Design review of a nanobody against a Tubulinosematidae Sm domain-containing protein

Target sequence: MPATNIFESFINKEISVKTQDTMYYGKLISIDGYLNCILENSTIVFNNNELKEDVLFIKGASIDHISIK

Starting nanobody, numbered sequentially along the chain: EVQLQASGGGFVQPGGSLRLSCAASGYTIGDHPMGWFRQAPGKEREFVSAIDSDSDDTTYYADSVKGRFTISRDNSKNTVYLQMNSLRAEDTATYYCAPVKKITGSGDVSGYDYWGQGTQVTVSS

Structure prediction before any mutation:
Amino acid sequence: MPATNIFESFINKEISVKTQDTMYYGKLISIDGYLNCILENSTIVFNNNELKEDVLFIKGASIDHISIK
Amino acid sequence: EVQLQASGGGFVQPGGSLRLSCAASGYTIGDHPMGWFRQAPGKEREFVSAIDSDSDDTTYYADSVKGRFTISRDNSKNTVYLQMNSLRAEDTATYYCAPVKKITGSGDVSGYDYWGQGTQVTVSS
Repeated sequence: MPATNIFESFINKEISVKTQDTMYYGKLISIDGYLNCILENSTIVFNNNELKEDVLFIKGASIDHISIK
Repeated sequence: EVQLQASGGGFVQPGGSLRLSCAASGYTIGDHPMGWFRQAPGKEREFVSAIDSDSDDTTYYADSVKGRFTISRDNSKNTVYLQMNSLRAEDTATYYCAPVKKITGSGDVSGYDYWGQGTQVTVSS
């Protein structure tokens, strides 16, 4: 089921995205009704390591939750 | 070696249109999400638009270009396009195409950190 309305208010805000074993932090640039999203100025946190990425595309099927950072 | 060449820029008046092309060699456009980015003098590079590698070619846009720009892909020509309509002075920038790193499940993060030469778009009356 698409869930477009609540997350559209997160556009341009700093958010966190959790997948099974990884946290992603960044500015939400775009999101669709299946929670596929584009993050800008991202930090990937996995196993106590950080990796910076300019832009990430995250498939909604992988997402456990999205929160305002 | 991978080459991504953006072209189609130029000088245009406000309200005008341009179509940018991004041709790839050594890289298959349809295998990863592709994106358009831009950088104006004195500003950081920013996201403009992306197209997913899925068969539905789902598209994404920054709010500032939504409704005016359209990204598309032609896999048979190994090329991505950006149709830019209703251009404004703030759209003036060098435009780049690049693959976008894709996060799927707990699996691979795929894509290249590769930037080709850009194409200049100048919008001025």

All structures and binding effects described here were computed, not measured.

The first candidate was A50D/T104S. Binder Ala50, in CDR2, grazed target Ile38, while Thr104, in CDR3, had no lasting contact. Predicted binding was much weaker, and no reliable pose emerged. A carboxylate beside hydrophobic Ile38 may have been costly, though the edits were not separated.

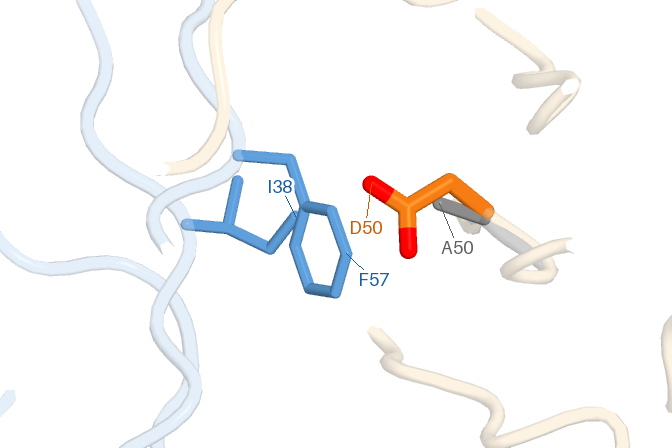
A50D overlaid on the parent's pose near Ile38 and Phe57, with the old side chain gray, the new one orange and target residues blue. Dashes in these pictures mark polar contacts in a single prediction; the discussion ignores those that don't recur across predictions.

K102W replaced a CDR3 lysine that lay against target Phe57 and Lys59, close to the latter's positive charge. The modelled interaction was essentially unchanged, and the parent stayed. Trp102 touched Phe57 but not Lys59, and binder Phe47 picked up target Val55. Relief from repulsion may have been offset by lost packing.

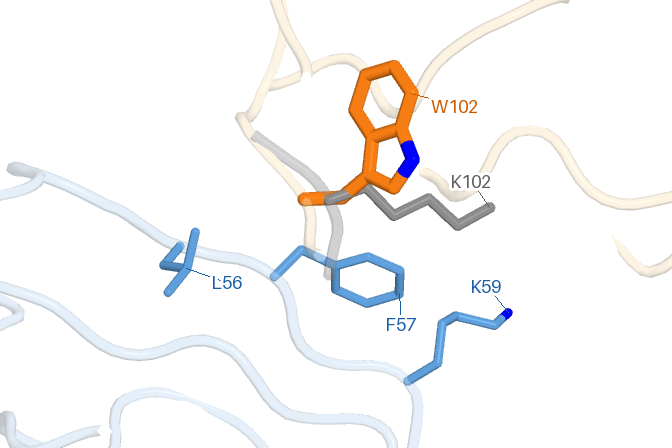
K102W beside target Leu56, Phe57 and Lys59.

G105L added a side chain at a CDR3 position with no persistent target contact. It came out behind in the prediction and could not be placed with confidence. The contacts offer no explanation, though a greasy branch might disturb the loop.

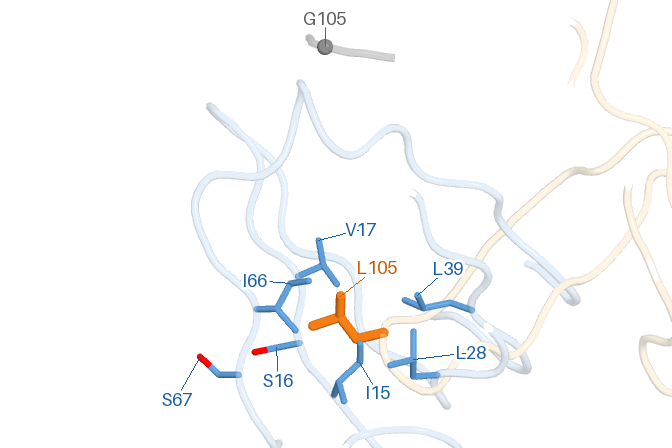
G105L overlaid on the parent's pose, with target residues including Val17, Leu28 and Ile66.

K101R/K102R changed adjacent CDR3 lysines. Lys101 packed and formed a salt bridge with target Glu53, and its backbone hydrogen-bonded to that of Phe57; Lys102 lay against Phe57 and Lys59. The pair was predicted to be severely damaging, leaving no dependable pose. Arginine's broader head may have fitted poorly at 101, and it preserved the unfavorable charge at 102.

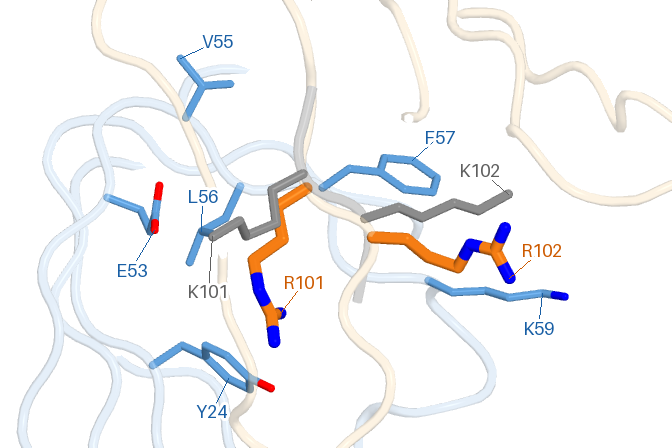
K101R/K102R with target Glu53, Phe57, Lys59 and their neighbors.

G105D put an acid in place of the noncontacting glycine. It was predicted to be tolerated, without benefit, and was not kept. Asp105 also stayed clear of the target, so glycine was apparently not essential here.

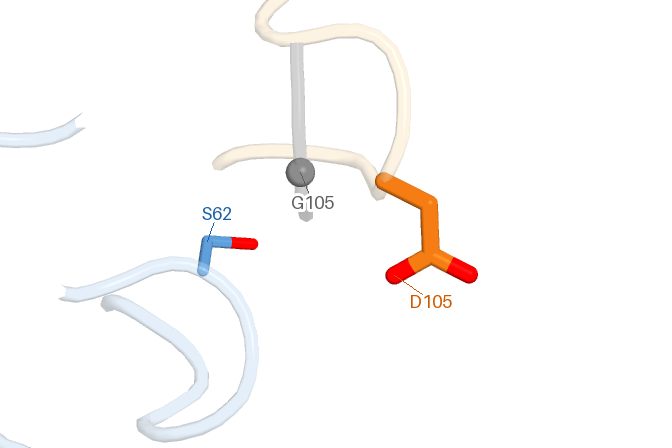
G105D near target Ser62.

K101G removed the binder side chain paired with target Glu53. The modelled interaction got far weaker, and the binding mode became uncertain. Losing the salt bridge and packing probably mattered, and glycine may also have loosened the backbone that paired with Phe57.

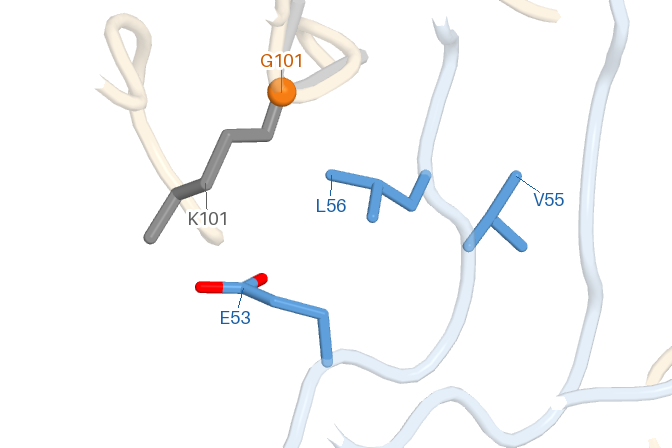
K101G with target Glu53, Val55 and Leu56.

V100S/K101Y/T104D altered CDR3 at Val100, which rested on target Phe57, at Lys101, the partner of Glu53, and at the noncontacting Thr104. This candidate fell far behind in the prediction, with no trustworthy pose. It gave up both a hydrophobic side chain and a complementary charge, and either loss could have contributed.

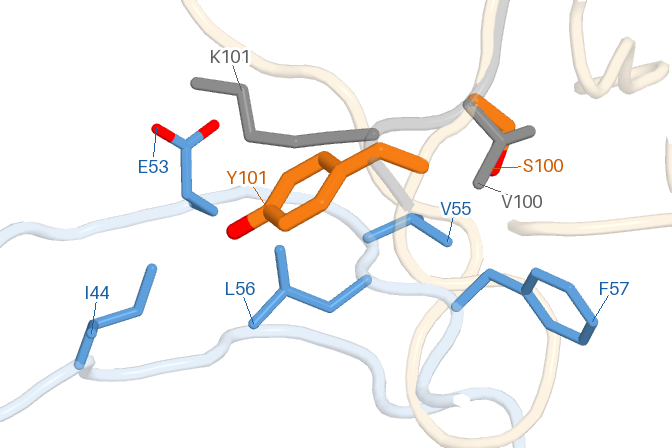
V100S and K101Y overlaid on the parent's pose, with target residues including Glu53 and Phe57.

V100W, on its own, enlarged the binder residue resting on target Phe57. Predicted binding dropped sharply, and the model found no convincing arrangement. The indole was probably too large for a spot where several binder residues surrounded the same ring.

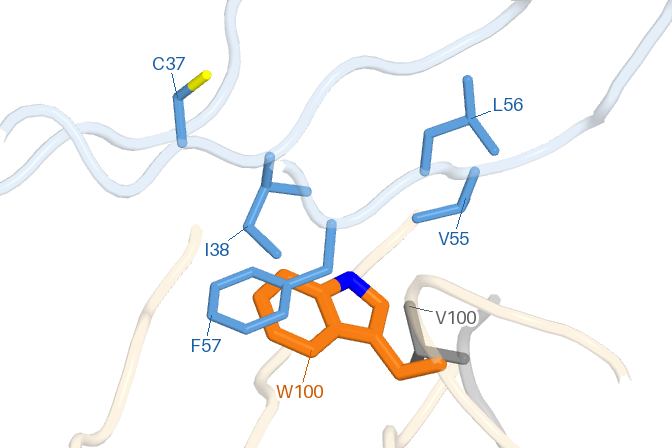
V100W overlaid on the parent's pose near target Ile38, Val55 and Phe57.

K101D/I103R reversed the charge facing target Glu53 and replaced CDR3 Ile103, which packed against target Tyr24, Leu56 and Ile58 and made a backbone hydrogen bond with Phe57. The modelled interaction became much weaker, and the pose was unresolved. An acid facing an acid and a charge in a hydrophobic patch were both plausible causes.

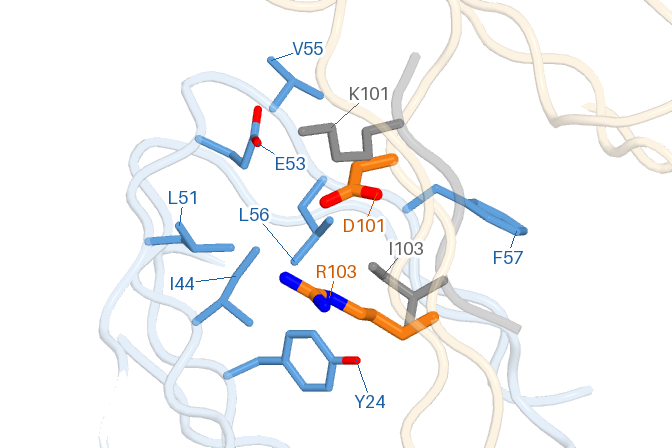
K101D/I103R with target residues including Tyr24, Glu53 and Leu56.

K102L returned to the binder lysine lying against target Phe57 and Lys59. Predicted binding was much stronger, and this candidate became the parent. Leu102 kept both packing contacts without the like charge. Elsewhere, binder Phe47 reached target Val55, and binder Asp63 hydrogen-bonded to target Asn12. Since tryptophan had also removed the charge, the gain likely required an aliphatic shape that still fitted against Lys59.

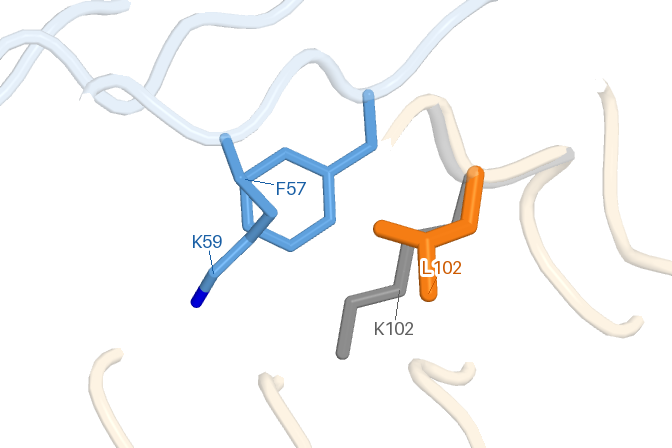
K102L beside target Phe57 and Lys59.

L102V/I103V/D108L followed, all in CDR3. Leu102 touched target Phe57 and Lys59. Ile103 packed on Tyr24, Leu56 and Ile58, with backbone bonds to Phe57 and now Lys59, while Asp108 had no stable contact. The candidate came out ahead in the prediction and was carried forward. The valines retained their predecessors' contacts, Leu108 stayed off the target, and the backbone of binder Gly105 bonded to target Ser62. Valine's preference for extended backbone may have helped the pairing, but no single edit could be credited.

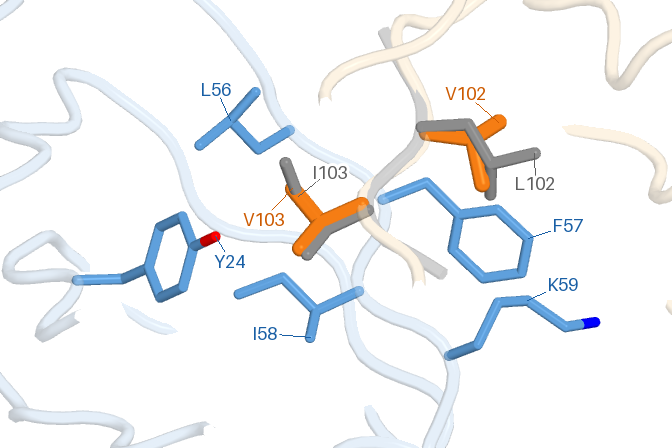
L102V/I103V with target Tyr24, Leu56, Phe57, Ile58 and Lys59.

V100I/T104S changed the binder valine on target Phe57 and a threonine that by now brushed Lys59 and Ser62. The modelled interaction got stronger, making this the new parent. Both replacements kept the same partners. Framework Arg45 regained its salt bridge to target Asp54, and binder Ser106 made new backbone hydrogen bonds to target Thr19 and Gln20. Isoleucine may have filled the space more snugly, or serine may have let the loop settle.

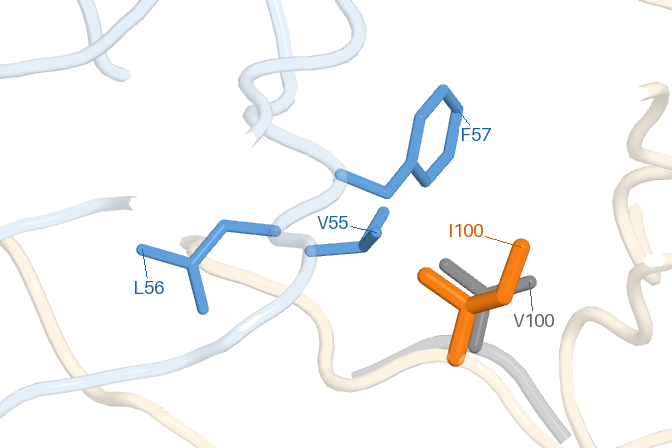
V100I with target Val55, Leu56 and Phe57.

I100R/S106A replaced Ile100, on target Phe57, and CDR3 Ser106, which packed on target Gln20, hydrogen-bonded to Asp21 and made backbone bonds with Thr19, Gln20 and Asp21. The prediction put it far behind the parent, without a credible pose. Arginine may have been too long and polar for position 100, while alanine lacked serine's hydroxyl. Their shares of the loss were unknown.

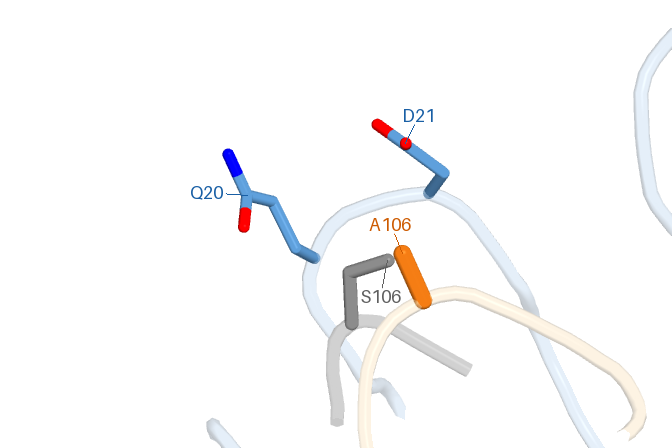
S106A near target Gln20 and Asp21.

P33E/G105N edited CDR1 Pro33, which packed on target Phe57, and Gly105, whose backbone bonded to Ser62. Predicted binding was weaker, so the parent stood. Glu33 still touched Phe57 and added a salt bridge to target Lys59, while Asn105 packed on Ser62 without the hydrogen bond. Binder Asp52 lost its contact with Phe57, and Ser106 lost its backbone bonds to Thr19 and Gln20. The new ion pair apparently did not make up for those losses.

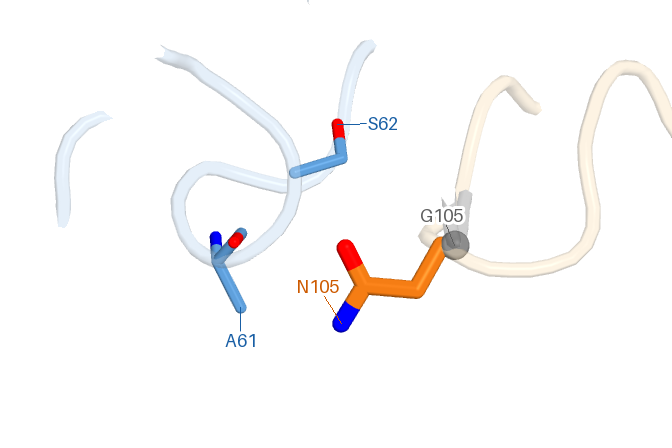
G105N beside target Ala61 and Ser62.

P33D/G107R/D113E combined edits at Pro33, on target Phe57, and in CDR3, where Gly107 made a backbone bond to target Tyr24 and Asp113 sat near the like-charged Glu53. It was predicted to be highly damaging, and no pose held up. Replacing proline or crowding the loop at 107 may have been responsible, and glutamate at 113 kept the negative charge.

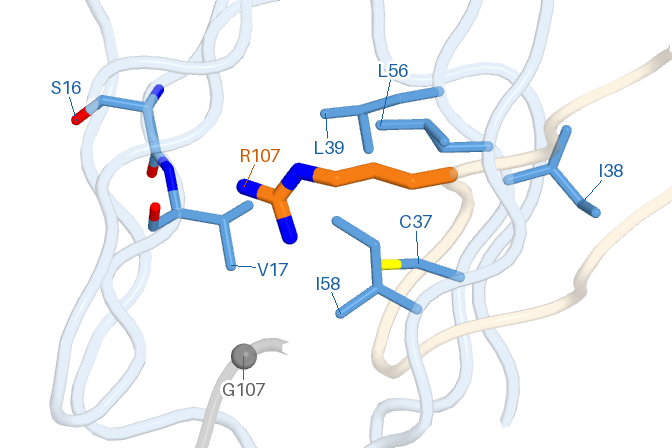
G107R overlaid on the parent's pose, with target residues including Val17, Leu56 and Ile58.

G105N/S106P changed the binder glycine bonded to target Ser62 and the serine bonded to Thr19, Gln20 and Asp21. The modelled interaction weakened greatly, and the candidate was dropped. Asn105 kept the backbone bond to Ser62, but Pro106 only skimmed Gln20. Proline has neither a backbone NH nor a hydroxyl, which probably explained the lost bonds, although its effect was not isolated.

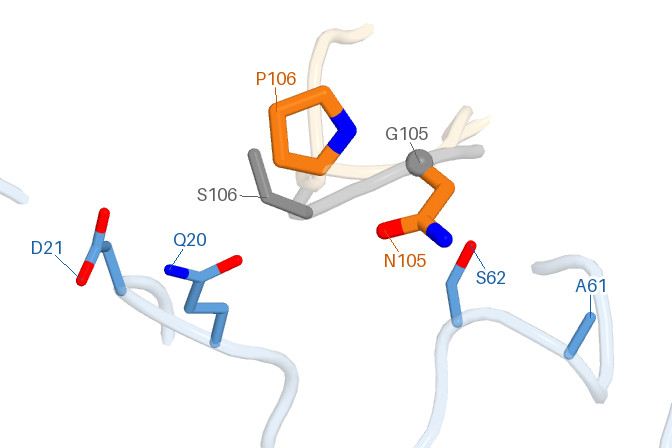
G105N/S106P with target Gln20, Asp21, Ala61 and Ser62.

The best design was the parent produced by V100I/T104S, which carried V100I/K102V/I103V/T104S/D108L relative to the start. Its predicted binding was much stronger than the starting nanobody's, and its interface was modelled with confidence.

Final sequence: EVQLQASGGGFVQPGGSLRLSCAASGYTIGDHPMGWFRQAPGKEREFVSAIDSDSDDTTYYADSVKGRFTISRDNSKNTVYLQMNSLRAEDTATYYCAPIKVVSGSGLVSGYDYWGQGTQVTVSS

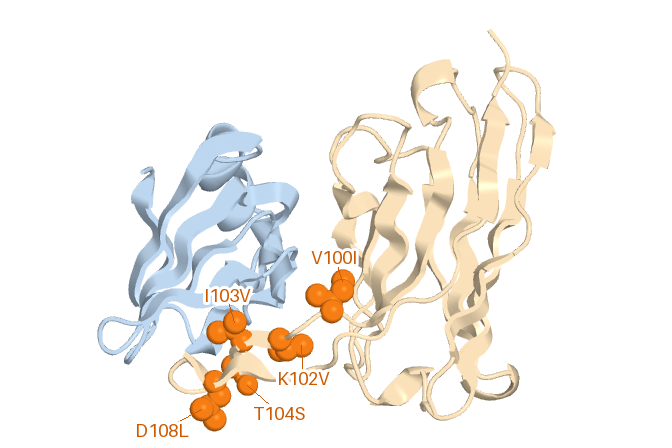
The final complex, with the target pale blue, the binder pale orange and side chains that differ from the start as orange spheres.

Against this target, the predictions favor a CDR3 that pairs its backbone with target Phe57 and Lys59 and presents modest aliphatic side chains. That means isoleucine or valine at binder position 100, on Phe57; leucine or valine at 102, on Phe57 and Lys59; and valine or isoleucine at 103, on Tyr24, Leu56 and Ile58. They favor lysine at 101, facing target Glu53, since every candidate that replaced it fell far behind. They also favor keeping binder Gly105, Ser106 and Gly107 for hydrogen bonds to target Ser62, Thr19 to Asp21, and Tyr24, and Pro33 against Phe57, although the later edits there came only in combinations.

The rest of the modelled interface was never varied. Framework Phe37, Phe47 and Tyr60 supplied aromatic packing across target Val55, Ile29, Ile38 and Phe57, with Tyr60 also bonding to Asp32, while binder Arg45 and Asp52 paired with target Asp54 and Lys59. The predictions argue against a bulky residue at binder position 100, a positive charge at 102 and leucine at 105. Less certainly, they disfavor polar residues at 100, charges at 33, 50, 103 or 107, and loss of the serine at 106.